# Side-chain changes in a minibinder against an Odoribacter alkyl hydroperoxide reductase family protein

The target was the alkyl hydroperoxide reductase/thiol specific antioxidant/Mal allergen from Odoribacter, possibly a single domain of it.

Target sequence: MNKELIAVRNRMKALNDAYRKEKDPEKSTEIKDKMEPFYEEMGKITDRFIATHIDSYVTAGQLRYKVSSMTYPEAQAVFDRLSERVKKSKLGQEVYQEIQKLKNGSPGSPAAIFSKKDIDGEMFSLADLRGKYVIIDFWASWCVPCRKSNPHLKELYRKYKDQGLEVVCVSDDDPDEAKWRTAVKKDDIGMFHHVLRGLKFDGKDFDRSEDISELYGIHSLPTKILIDKEGMIIGRYGGGGESHEKMDEKLKEVFGN

Starting binder sequence: MSEYRAGRFTVEVEDGKAFILFDGEDLILPADSPSEAVEIVKFFILAFKEEFGEEYELVYEEV

All structures and changes in binding were computed, and none was measured experimentally.

## F22M, D26E and E36R

After F22M, D26E and E36R, predicted affinity was much lower than for the starting design, which was retained. Binder E36 had formed a salt bridge with target R64. Arginine gained other hydrogen bonds but put like charges together, a plausible cause of the decline. Binder E26 kept the aspartate's contacts, and position 22 made no steady contact with either side chain.

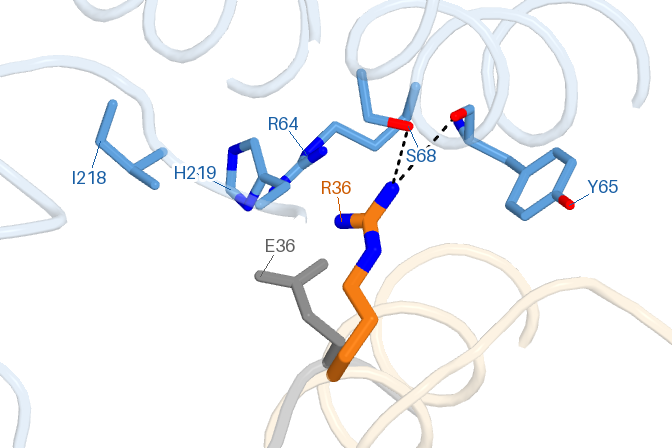
E36R near target R64, Y65, S68 and H219, with the old side chain gray, the new one orange and target residues blue. Here and below, any dashes link polar atoms that lie close in one sampled model; the text follows the consensus of the predictions, so the two can differ.

## Y4I, S35L and F43L

In the presence of Y4I, S35L and F43L, predicted binding appeared greatly diminished, and the candidate could not be placed reliably. Binder Y4 had rested against target F201 and F206, and binder F43 against target R64, E94, V95 and E98. Smaller aliphatic groups may have covered these surfaces poorly, while leucine at 35 may have crowded target F206.

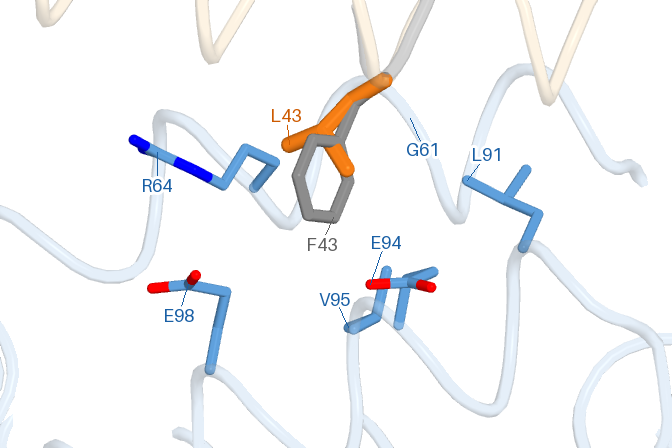
F43L, overlaid on the earlier pose, near target R64, E94, V95 and E98.

## F22W, D26A and F44L

F22W, D26A and F44L rendered the binder much less potent in the prediction, leaving its position uncertain. Binder D26 had hydrogen-bonded to target N16 and paired with target R20, which an alanine side chain cannot do. F44L also removed a ring that had lain against target G61.

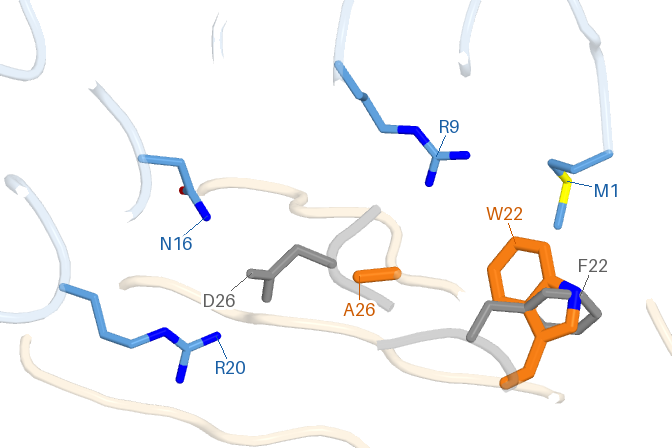
D26A and F22W, overlaid on the earlier pose, with target R9, N16 and R20.

## D26K, P30V and S35E

After D26K, P30V and S35E, computed affinity fell sharply, and no dependable complex emerged. Lysine reversed the charge facing target R20, and valine replaced a rigid loop proline that had touched target Y39 and Y65. Glutamate introduced bulk and charge beside target F206. Any of these could have contributed.

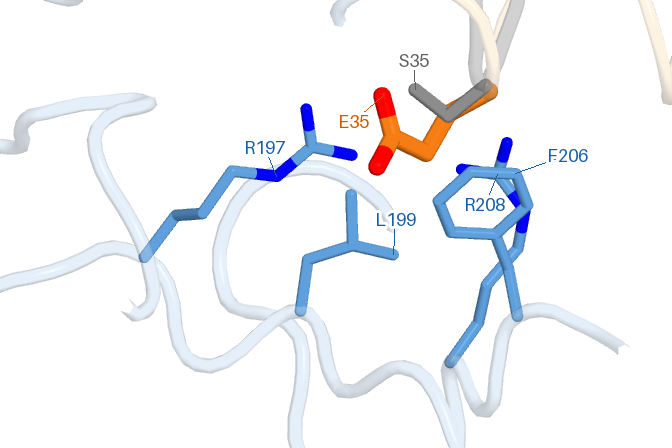
S35E, overlaid on the earlier pose, near target F206 and R208.

## S35W, E36T and E51S

With S35W, E36T and E51S, modelled binding appeared much weaker, and the binding mode was unresolved. Threonine could not replace the salt bridge to target R64. Serine was probably too short to copy binder E51, which had lain against target Y57 and V58 and hydrogen-bonded to the Y57 backbone.

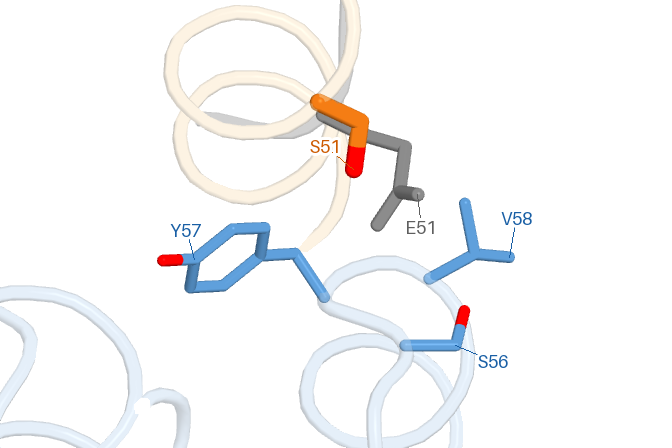
E51S, overlaid on the earlier pose, beside target S56, Y57 and V58.

## E12Q, D26I and E50Y

E12Q, D26I and E50Y made the binder less potent in the prediction. Binder Y50 reached beyond target Y57 to S89, K90 and L91. However, both salt bridges to target R20 disappeared, with only a hydrogen bond from binder Q12 in their place. Their loss may have outweighed the added packing.

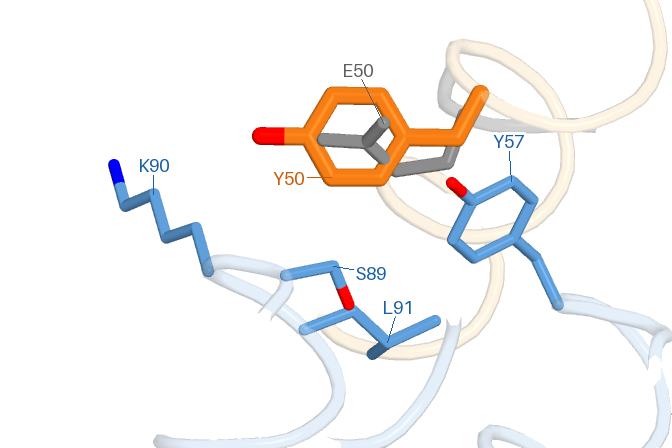
E50Y among target Y57, S89, K90 and L91.

## L27I, S33D and E50V

After L27I, S33D and E50V, expected affinity was far lower. Binder I27 gained packing against target R9, and binder V50 still touched target Y57. Binder position 33 exchanged its contact with target W142 for a salt bridge to R197, but also approached the acidic D172. That repulsion may have offset the new pairing.

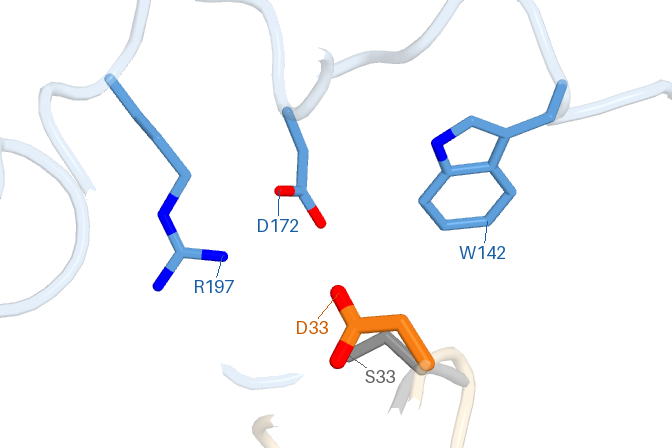
S33D near target W142, D172 and R197.

## F19M, F22Y and V38F

In the presence of F19M, F22Y and V38F, predicted binding appeared strongly reduced, with no trustworthy placement. Binder F19 had presented a flat ring to target Y19 and R20, which flexible methionine may have matched poorly. Phenylalanine may also have been too large where binder V38 had met target F206.

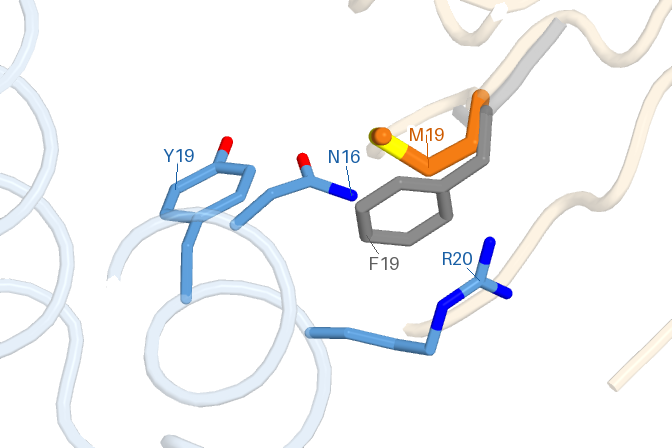
F19M, overlaid on the earlier pose, near target N16, Y19 and R20.

## L21F, I40L and L46I

L21F, I40L and L46I left the binder far less potent by prediction. Binder F21 and L40 turned marginal contacts into packing against target R20 and Y65, respectively, while binder I46 kept target L91 but lost K90. These modest shifts did not explain the size of the decline.

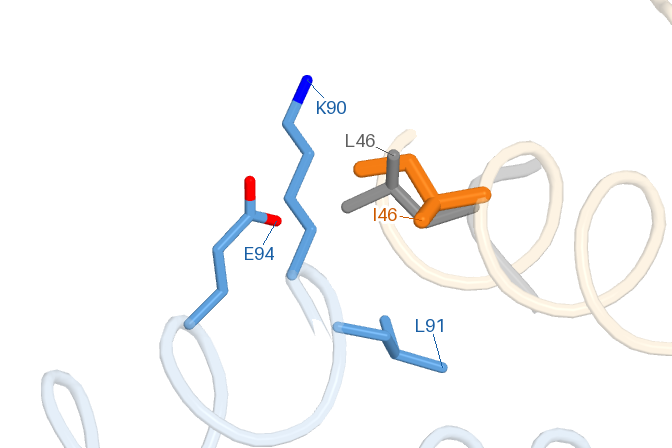
L46I near target K90, L91 and E94.

## E12I and E36L

After E12I and E36L, predicted affinity was much lower. The changes removed salt bridges to target R20 and R64, and binder L36 touched target H219 without hydrogen-bonding to it. Binder E25 took over from binder D26 in pairing with target R20. Hydrocarbon side chains apparently substituted poorly for acids at one or both changed sites.

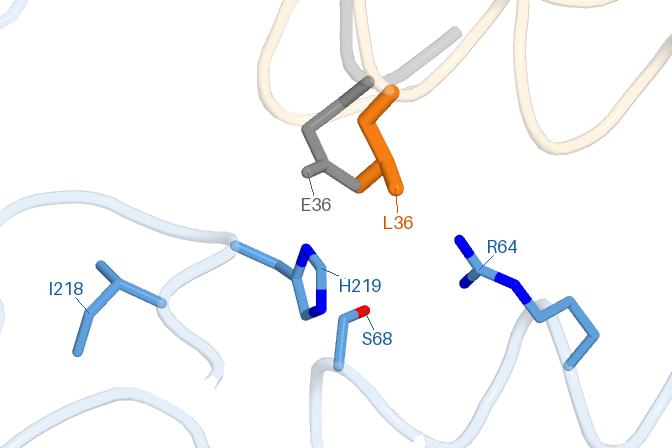
E36L near target R64 and H219.

## S35A and E50L

In the presence of S35A and E50L, predicted binding appeared enhanced, and this candidate replaced the starting design as the best design so far. Binder A35 kept the contact with target F206 and the backbone hydrogen bond to R208, while binder L50 still lay against target Y57. Both residues favor helices and suit aromatic neighbors, which may have helped, although their effects were not separated. The contact between binder S33 and target W142 was lost, so it seemed dispensable.

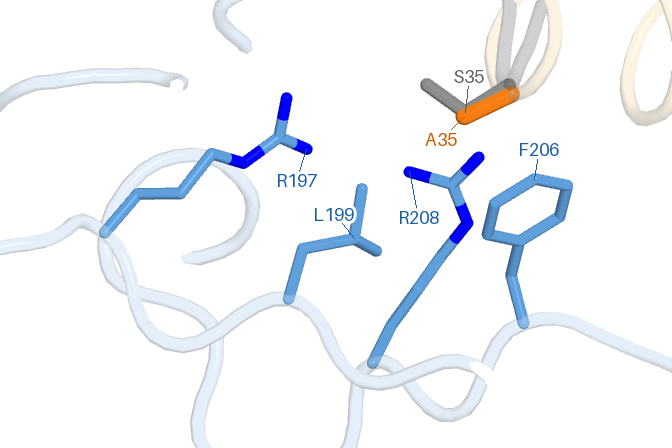
S35A near target L199, F206 and R208.

## E12K, F19H and F43Q

E12K, F19H and F43Q rendered the binder much less potent in the model than the best design so far, and its placement became unreliable. Lysine set a positive charge opposite target R20. The other changes put polar groups where phenylalanines had packed, probably a poor match for target L91 and V95 in the case of binder Q43.

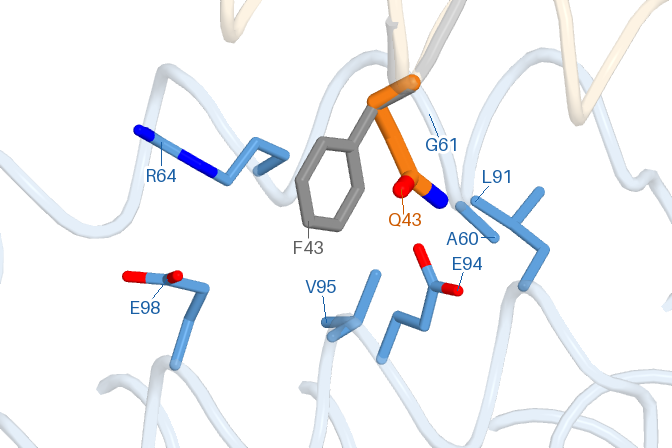
F43Q, overlaid on the earlier pose, near target R64, L91, V95 and E98.

## A35L, E36H and F43E

After A35L, E36H and F43E, computed affinity was far lower, and no credible complex was obtained. Leucine again enlarged binder position 35, and histidine removed the negative charge facing target R64. Glutamate at binder position 43 would probably have been repelled by target E94 and E98.

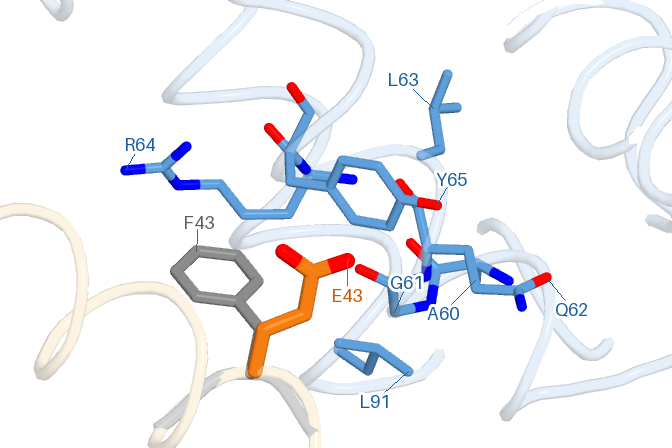
F43E, overlaid on the earlier pose, near target G61, R64, Y65 and L91.

## L29M, A35G and E39D

With L29M, A35G and E39D, predicted binding appeared greatly diminished. Binder G35 kept its backbone hydrogen bond to target R208 but lost the packing on F206, and glycine may also have loosened the helix. The shorter binder D39 switched its salt bridge from target R208 to R64 and lay near the like-charged E98. Binder M29 maintained the contact with target Y65.

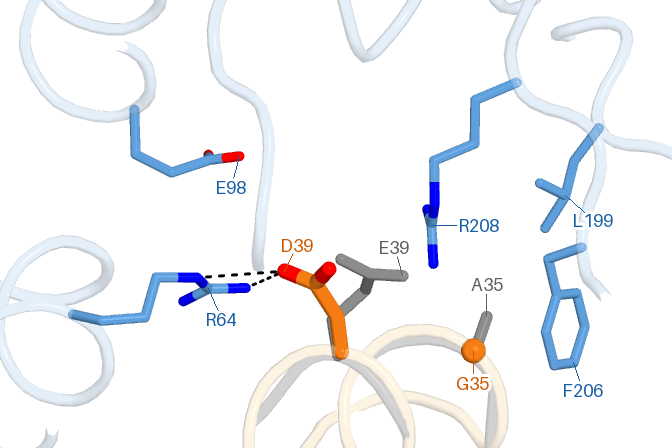
E39D and A35G near target R64, E98, F206 and R208.

## K17T and Y60F

K17T and Y60F made the binder far less potent in the prediction, with its orientation undetermined. Binder K17 had hydrogen-bonded to target S28 and the backbones of Y19 and E22, probably beyond the reach of threonine. Y60F kept the ring that had met target F201 and K204, so it seemed the milder change, though it was not tested alone.

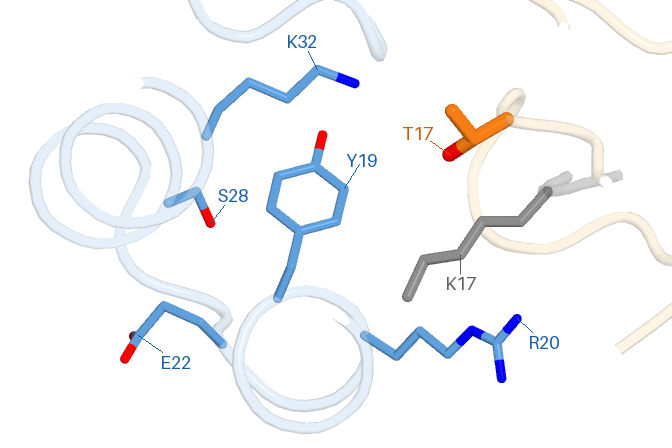
K17T with target Y19, E22 and S28.

## P30V and E51M

After P30V and E51M, expected affinity dropped steeply, and the candidate lacked a reliable binding mode. Methionine offered length similar to binder E51 but no carboxylate to bond with the backbone of target Y57. Losing the proline may also have relaxed the binder loop beside target Y39.

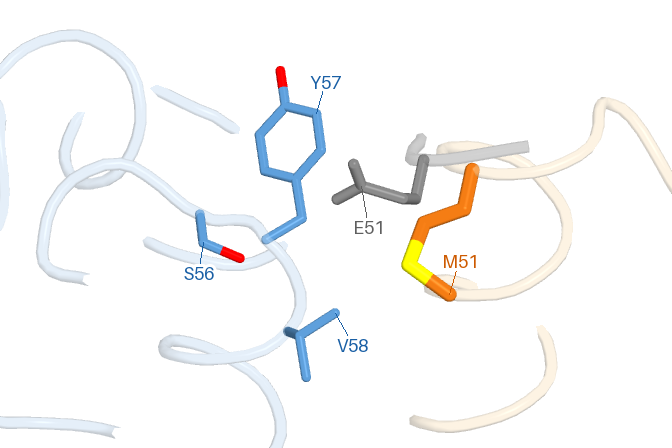
E51M beside target S56, Y57 and V58.

## V38N, I40Q and Y60W

In the presence of V38N, I40Q and Y60W, modelled binding appeared much weaker, and the complex was poorly defined. Binder V38 and I40 had touched target F206 and Y65, respectively, and amides were probably poorer partners for those rings. Tryptophan also added bulk beside target F201.

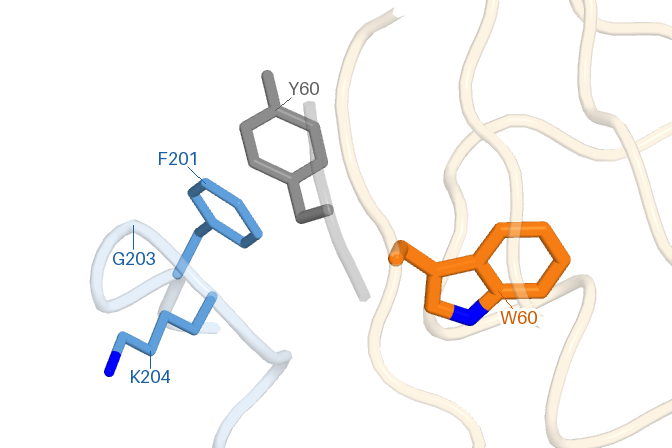
Y60W, overlaid on the earlier pose, near target F201, G203 and K204.

## I28L, A31I and F44W

I28L, A31I and F44W rendered the binder more potent in the prediction, and all were carried forward. Binder L28 preserved the contacts with target R9, M12 and N16. Binder A31 had only grazed target K32, whereas isoleucine reached target Y65. Binder W44 kept the packing on target G61 and Y65 and added a hydrogen bond to the G61 backbone, which a phenyl ring cannot donate. Fuller coverage of this patch plausibly explained the gain, though no change was isolated.

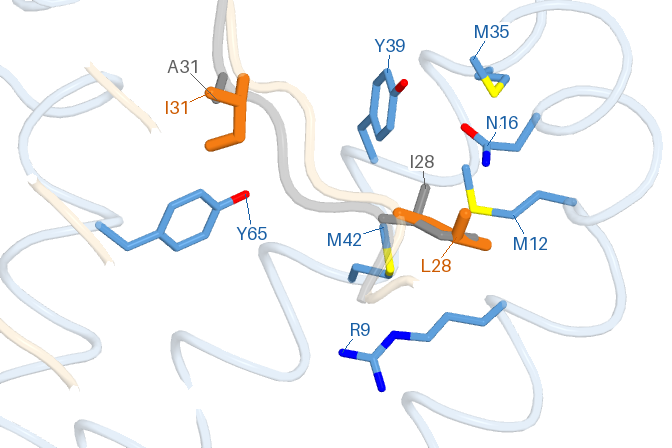
I28L and A31I with target R9, M12, N16, Y39 and Y65.

## Final design

The best design overall carried I28L, A31I, S35A, F44W and E50L. Its interface was modelled with confidence, and its predicted binding was far stronger than that of the starting design.

Final binder sequence: MSEYRAGRFTVEVEDGKAFILFDGEDLLLPIDSPAEAVEIVKFWILAFKLEFGEEYELVYEEV

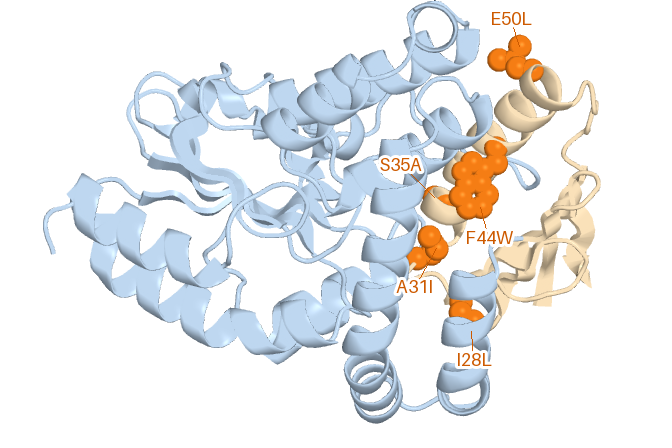
The final complex, with the target pale blue, the binder pale orange and side chains that differ from the start as orange spheres.

## What the predictions favored

Because changes were always combined, these preferences remain inferences. The predictions favored hydrophobic coverage of the target surface around Y57, G61, Y65, L91 and V95, supplied by binder L29, I31, I40, F43, W44, L46 and L50. Beside target F201 and F206, they favored a small alanine at binder position 35, valine at 38 and tyrosine at 60. Binder F19, L28 and P30 provided further packing against target Y19, M12 and Y39, respectively.

The favored polar contacts paired binder E12 and D26 with target R20, binder E36 with target R64, and binder E39 with target R208. Long polar side chains at binder K17 and E51 reached the target backbone.

The predictions argued against neutralizing or reversing those acids, replacing binder F43 with a smaller or polar residue, removing the proline at 30, or placing glycine or a bulky side chain at 35.